# Substitutions in an antibody Fv directed at an Annulohypoxylon cupin

## The starting design

The starting design is an antibody Fv modelled against an RmlC-like cupin from Annulohypoxylon, possibly one domain of a larger protein. All structures and binding effects described here are computed, and none has been measured.

Target sequence: MAAKQLMTPPDIPVNLVRAKAGETFMLGTVQIRVMEDGSNTHDRLGTAEFIVPPNTDGPPKHWHEMHDETFLVLSGRMRFFIKDGGIVDCTEGDYVTVPVRSVHTWGTLDEGCKFPNTFTPAYYINYFKLLSQLSEAGKPMDKEINAKAMTYFATIGVD

Starting design: VH: EVQLVESGGGLVQPKGSLKLSCAASGFTFSKYNMNWVRQAPGKGLEWVARISKPRYEIATYYADSVKDRFTISRDDSQSMLYLQMNNLKTEDTAMYYCVRNGYPAGGFGYGGGGYYWGQGTLVTVSA VL: DIQMTQSTSSLSASLGDRVTISCRASQDVYNYLNWYQQKPDGTVKVLIYYASKLESGVPSRFSGSGSGTDYSLTISNLEQEDIATYFCQQLWGRPWTFGGGTKLEIK

Residues are numbered sequentially along each chain. In CDR-H3, heavy-chain Phe108 sits among target Leu27, Gly58, Pro59, Trp106, Phe128 and Leu131. Heavy-chain Lys53 and Arg55 form salt bridges with target Asp57, and heavy-chain Asn33 hydrogen-bonds to target Asn55. Light-chain Tyr30, Tyr32, Tyr50 and Trp92 cover the target surface around Gln31, Ile51 and Pro53, while light-chain Arg94 pairs with target Asp110.

## Heavy-chain Gly109Ser and light-chain Tyr30Arg

Together, these substitutions are predicted to strongly disfavor binding. Heavy-chain Gly109 in CDR-H3 originally grazes target Gly28 and Met141. Light-chain Tyr30 in CDR-L1 rests against target Ile51 and hydrogen-bonds through its backbone to target Gln31. The variant cannot be placed reliably, so its contacts offer no explanation, and the starting design is kept.

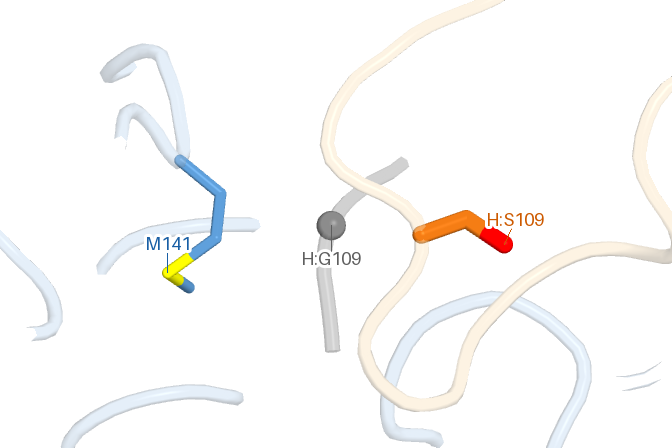
Heavy-chain Gly109Ser, overlaid on the earlier pose near target Met141, with the old residue in gray, the new in orange and the target in blue. Each close-up shows one of several predicted models, with close polar atoms joined by dashes; the text goes by what most predictions agree on, which may be fewer bonds.

## Heavy-chain Phe108His and light-chain Trp92Ser

This pair is likely to be very detrimental to binding. Heavy-chain Phe108 fills a largely nonpolar pocket, and light-chain Trp92 in CDR-L3 covers target Ile51, Pro53, Gly112 and Cys113. Both replacements are smaller and more polar, which may sacrifice hydrophobic burial. No dependable pose emerges, and neither is kept.

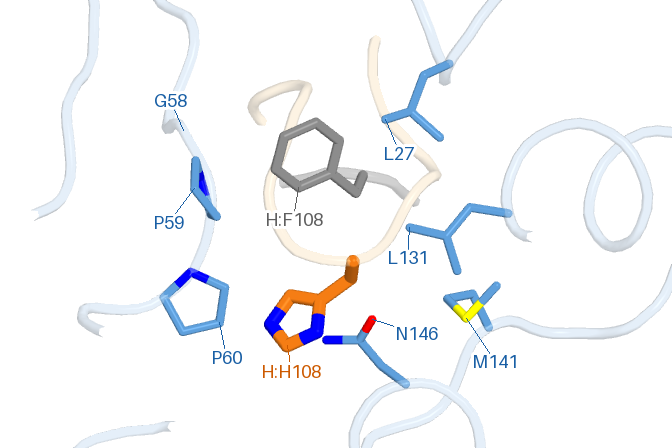
Heavy-chain Phe108His with target Leu27, Gly58, Pro59 and Leu131.

## Heavy-chain Tyr56His and Gly109Ser

This variant is predicted to bind about as strongly as the running best. In CDR-H2, histidine preserves the tyrosine's contact with target Phe81, and heavy-chain Ser109 still brushes target Met141. Heavy-chain Tyr61 gains a contact with target Leu109. The tolerance of serine here suggests that light-chain Tyr30Arg drives the earlier loss. The starting design remains the running best.

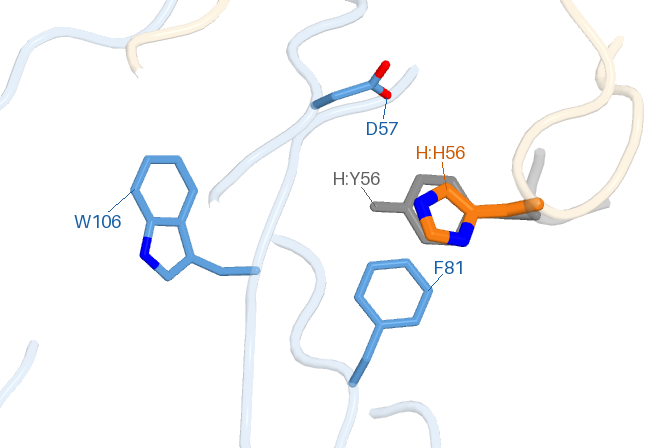
Heavy-chain Tyr56His with target Asp57, Phe81 and Trp106.

## Heavy-chain Tyr110Asn and light-chain Tyr50Thr

Set against the running best, this variant is a stronger predicted binder. Heavy-chain Tyr110 in CDR-H3 leans on target Ser135, whereas asparagine only skims target Gly28 and Lys139. In CDR-L2, threonine gives up the tyrosine's packing against target Met26 and Gln31, along with its hydrogen bond to the latter. Heavy-chain Arg50 gains a hydrogen bond to target Asn55, but the contacts do not readily explain the improvement. Both substitutions are carried forward.

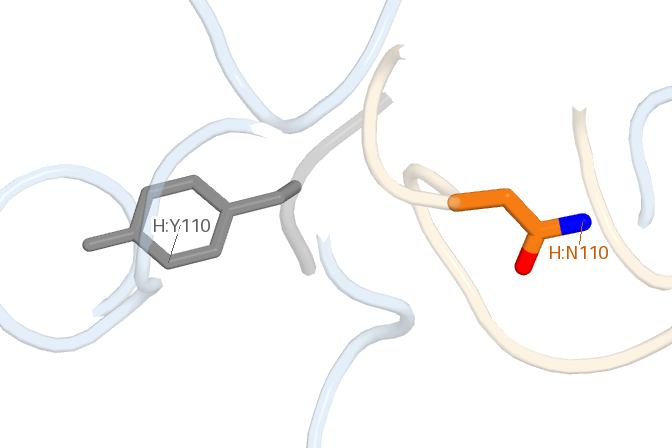
Heavy-chain Tyr110Asn, with the old binder overlaid on the new pose and no target residue near enough to draw.

## Light-chain Trp92Val and Arg94Thr

With these CDR-L3 substitutions, predicted binding is greatly reduced. Valine loses the tryptophan's broad contact and only just reaches target Pro54 and Gly112. Threonine trades the salt bridge with target Asp110 for packing and a hydrogen bond to its backbone, and light-chain Trp96 loses contact with that aspartate. A new salt bridge between light-chain Asp28 and target Lys20 apparently cannot compensate. Both substitutions are dropped.

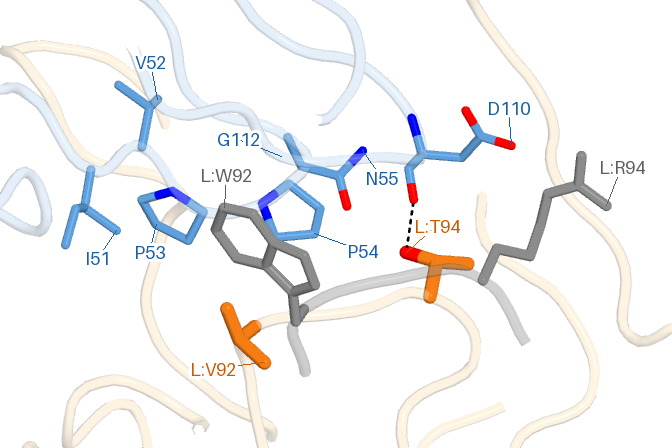
Light-chain Trp92Val and Arg94Thr with target Ile51, Pro53, Pro54, Asp110 and Gly112.

## Heavy-chain Tyr103Ile and Gly112Asp

After these CDR-H3 substitutions, the Fv likely binds as before. Neither tyrosine nor isoleucine at heavy-chain position 103 holds a persistent contact in this pose. The glycine lightly meets target Thr29 and Gly138, and the aspartate is similarly peripheral beside target Pro54 and Asn55. Heavy-chain Arg50 loses its hydrogen bond to target Asn55 at no evident net cost. The running best is unchanged.

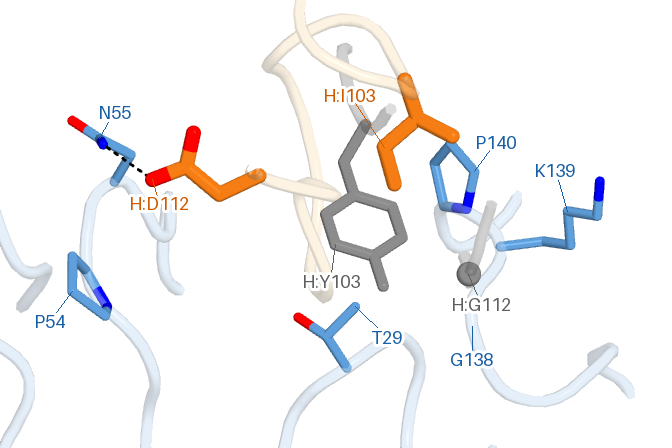
Heavy-chain Tyr103Ile and Gly112Asp with target Thr29, Pro54, Asn55 and Gly138.

## Heavy-chain Asn110Phe and light-chain Trp92Phe

This combination is predicted to weigh heavily against binding. It places a nonpolar ring at a lightly engaged CDR-H3 position and shrinks the light-chain ring covering target Ile51 and Pro53. The resulting pose is too uncertain to show which matters, and the variant is discarded.

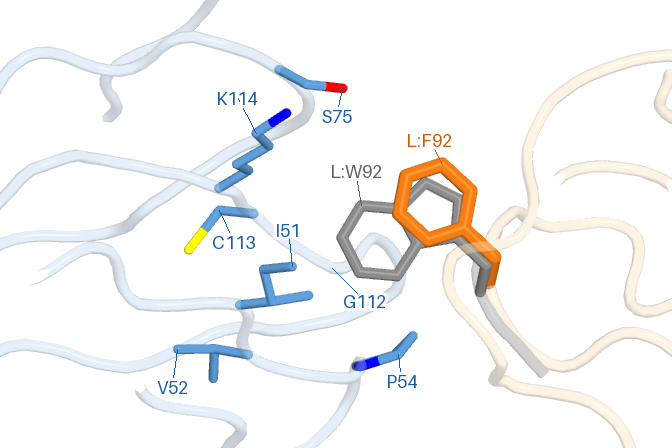
Light-chain Trp92Phe, overlaid on the earlier pose near target Ile51, Gly112, Cys113 and Lys114.

## Heavy-chain Asn110Phe and light-chain Thr50Asp

Relative to the running best, this pair is likely beneficial for binding. Where asparagine makes only glancing contact, heavy-chain Phe110 nestles against target Leu27, Gly28, Met141 and the helical Leu131 and Ser135. This largely nonpolar patch plausibly suits a phenyl ring. Light-chain Asp50 hydrogen-bonds to target Thr29, which the threonine does not engage.

The pose shifts, and heavy-chain Phe108 gains contact with target Val30 and main-chain hydrogen bonds with target Thr29 and Asp57. The credit cannot be divided, but the result points to light-chain Trp92Phe as the liability in the preceding variant. Both substitutions are carried forward.

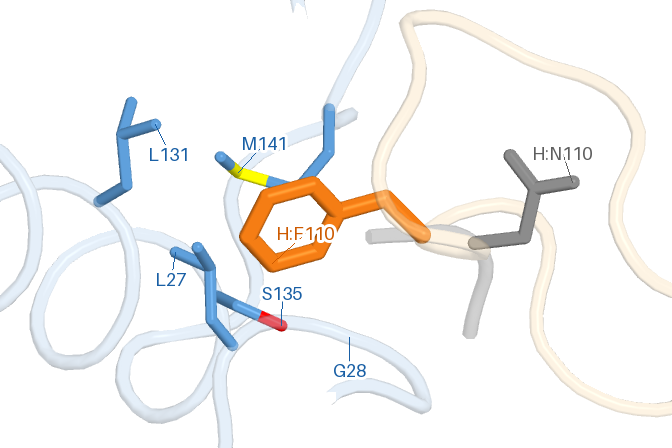
Heavy-chain Asn110Phe with target Leu27, Gly28, Leu131, Ser135 and Met141.

## Heavy-chain Arg50Leu and light-chain Tyr30Glu

This variant is predicted to bind more strongly than the running best. Light-chain Glu30 retains the tyrosine's backbone hydrogen bond to target Gln31 and contact with target Ile51, and adds a salt bridge with target Lys114. That nearby positive charge could also explain why arginine fares poorly at this position.

In CDR-H2, leucine gives up the arginine's hydrogen bond and merely grazes target Asn55. Heavy-chain Gly106 gains a backbone hydrogen bond to target Asn146, and light-chain Trp92 exchanges target Cys113 for Lys114. Both substitutions are kept, though their separate effects are unknown.

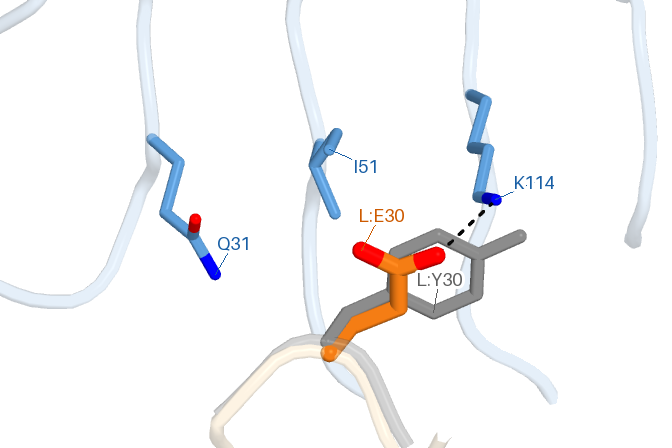
Light-chain Tyr30Glu with target Gln31, Ile51 and Lys114.

## Heavy-chain Asn101Ser and light-chain Tyr32Lys

This variant is a far weaker predicted binder than the running best. Heavy-chain Asn101 in CDR-H3 has only marginal contact with target Asn55. Light-chain Tyr32 in CDR-L1 hydrogen-bonds to target Gln31 and the backbone of target Thr29 and Ile51, while lying against target Gln31, Ile51 and Pro53. A flexible, charged lysine probably cannot reproduce this arrangement, although no reliable pose is available to check. Neither substitution is retained.

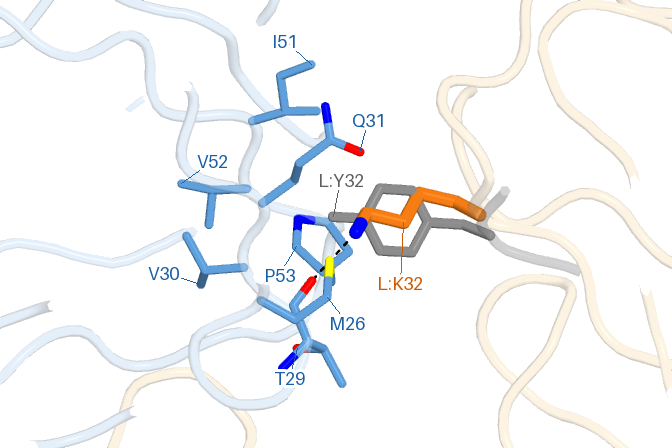
Light-chain Tyr32Lys with target Thr29, Gln31, Ile51 and Pro53.

## Heavy-chain Gly106Trp and light-chain Lys53Leu

With this pair applied, binding is presumably reduced. Heavy-chain Gly106 in CDR-H3 hydrogen-bonds through its backbone to target Met141 and Asn146, a close approach that may leave no room for tryptophan. The new ring only brushes target Asp57 and Gly58. In CDR-L2, leucine loses the lysine's hydrogen bond to the backbone of target Gly28.

As the pose shifts, heavy-chain Gly107 gains a main-chain hydrogen bond with target Gly58, but heavy-chain Phe108 loses its own and its contact with target Val30. The running best stands.

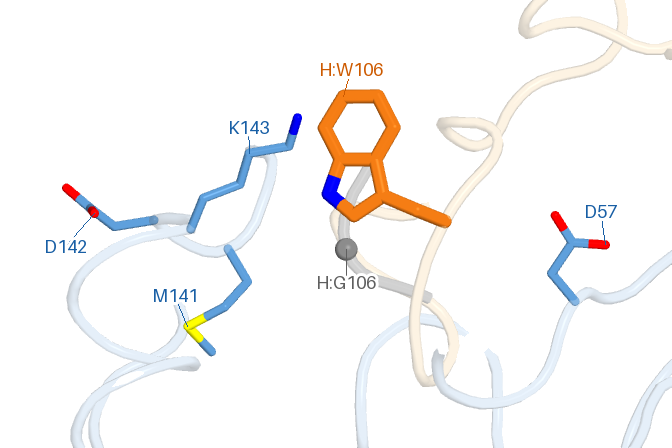
Heavy-chain Gly106Trp with target Asp57, Met141, Asp142 and Lys143.

## Heavy-chain Phe108Ile and light-chain Trp92Phe

After these substitutions, the Fv likely binds much more loosely. Branched isoleucine may fit the pocket around target Leu27, Pro59 and Trp106 less well than a flat ring. However, the pose is unresolved, and light-chain Trp92Phe is already suspect, so the loss cannot be assigned to the heavy chain. The variant is set aside.

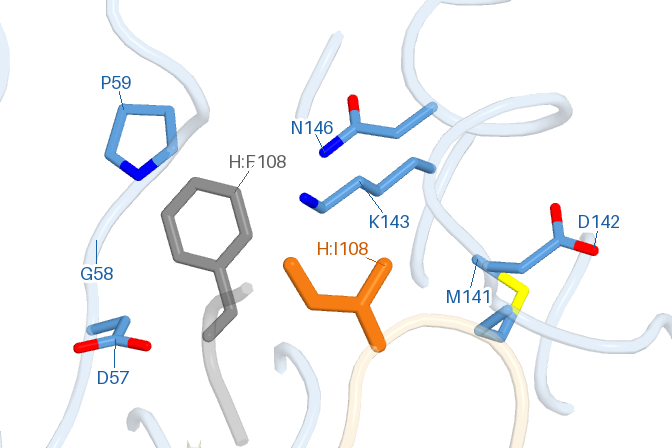
Heavy-chain Phe108Ile, overlaid on the earlier pose near target Asp57, Gly58, Pro59 and Met141.

## Heavy-chain Ala59Phe and Tyr103Met

These substitutions are predicted to disfavor binding. In CDR-H2, phenylalanine reaches target Leu109, where alanine has no lasting contact. Heavy-chain Tyr103 now rests against and hydrogen-bonds to target Thr29, and methionine does neither. This acquired role may explain why replacing the tyrosine is tolerated only in the earlier pose.

Hydrogen bonds from heavy-chain Asn33 and Gly106 also disappear, while heavy-chain Arg55 gains one to the backbone of target Pro59 and heavy-chain Phe108 regains target Phe128. Neither substitution is kept.

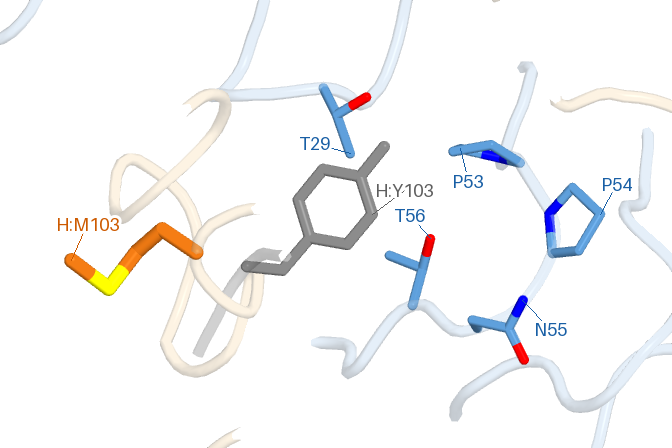
Heavy-chain Tyr103Met with target Thr29, Pro53, Pro54 and Asn55.

## Heavy-chain Leu50Gln and light-chain Tyr32Gln

This pair is likely to be highly detrimental to binding. Heavy-chain Gln50 loses the leucine's faint contact with target Asn55. Light-chain Gln32 keeps only the contact with target Pro53 and none of the tyrosine's hydrogen bonds. Backbone hydrogen bonds from light-chain Glu30 and heavy-chain Gly106 also vanish, although heavy-chain Phe108 reaches target Phe128. As with lysine, losing the rigid phenol ring is the more plausible cause. The running best is retained.

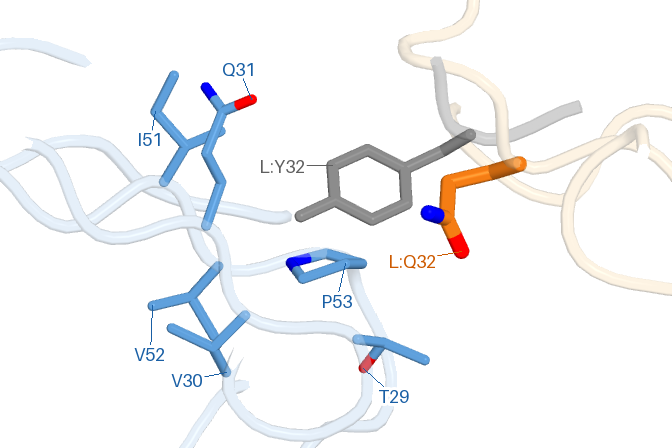
Light-chain Tyr32Gln with target Thr29, Gln31, Ile51 and Pro53.

## The final design

The best design overall carries heavy-chain Arg50Leu and Tyr110Phe with light-chain Tyr30Glu and Tyr50Asp. It is predicted to bind far better than the starting design, with a confidently modelled interface.

Final design: VH: EVQLVESGGGLVQPKGSLKLSCAASGFTFSKYNMNWVRQAPGKGLEWVALISKPRYEIATYYADSVKDRFTISRDDSQSMLYLQMNNLKTEDTAMYYCVRNGYPAGGFGFGGGGYYWGQGTLVTVSA VL: DIQMTQSTSSLSASLGDRVTISCRASQDVENYLNWYQQKPDGTVKVLIYDASKLESGVPSRFSGSGSGTDYSLTISNLEQEDIATYFCQQLWGRPWTFGGGTKLEIK

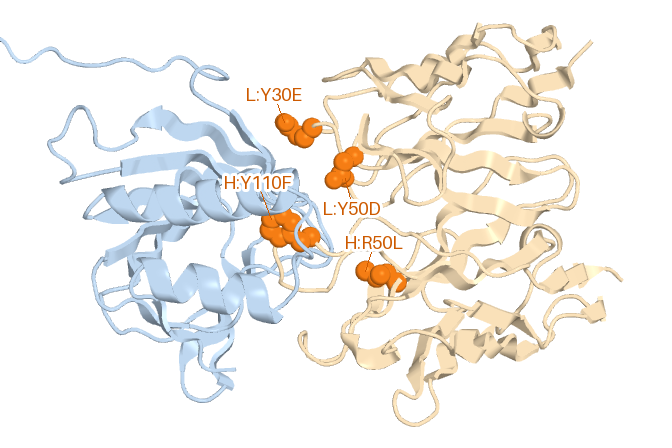
The final complex, with the target in pale blue, the binder in pale orange and side chains that differ from the start as orange spheres.

## What the target wants from a binder

The predictions favor phenylalanines at heavy-chain positions 108 and 110, against the nonpolar surface around target Leu27 and Leu131. They also favor light-chain Tyr32 and Trp92 over target Ile51 and Pro53. Every variant replacing either of these light-chain rings or heavy-chain Phe108 fares far worse, although each carries a second substitution.

Around this core, the favored design uses light-chain Glu30 opposite target Lys114, and light-chain Asp50 and heavy-chain Tyr103 as hydrogen-bond partners for target Thr29. It retains heavy-chain Lys53 and Arg55 against target Asp57, light-chain Arg94 against target Asp110, and light-chain Lys53 beside target Gly28.

The predictions caution against positive charge at light-chain position 30, smaller side chains at light-chain positions 32 and 92, and bulk in place of heavy-chain Gly106, whose backbone meets the target directly.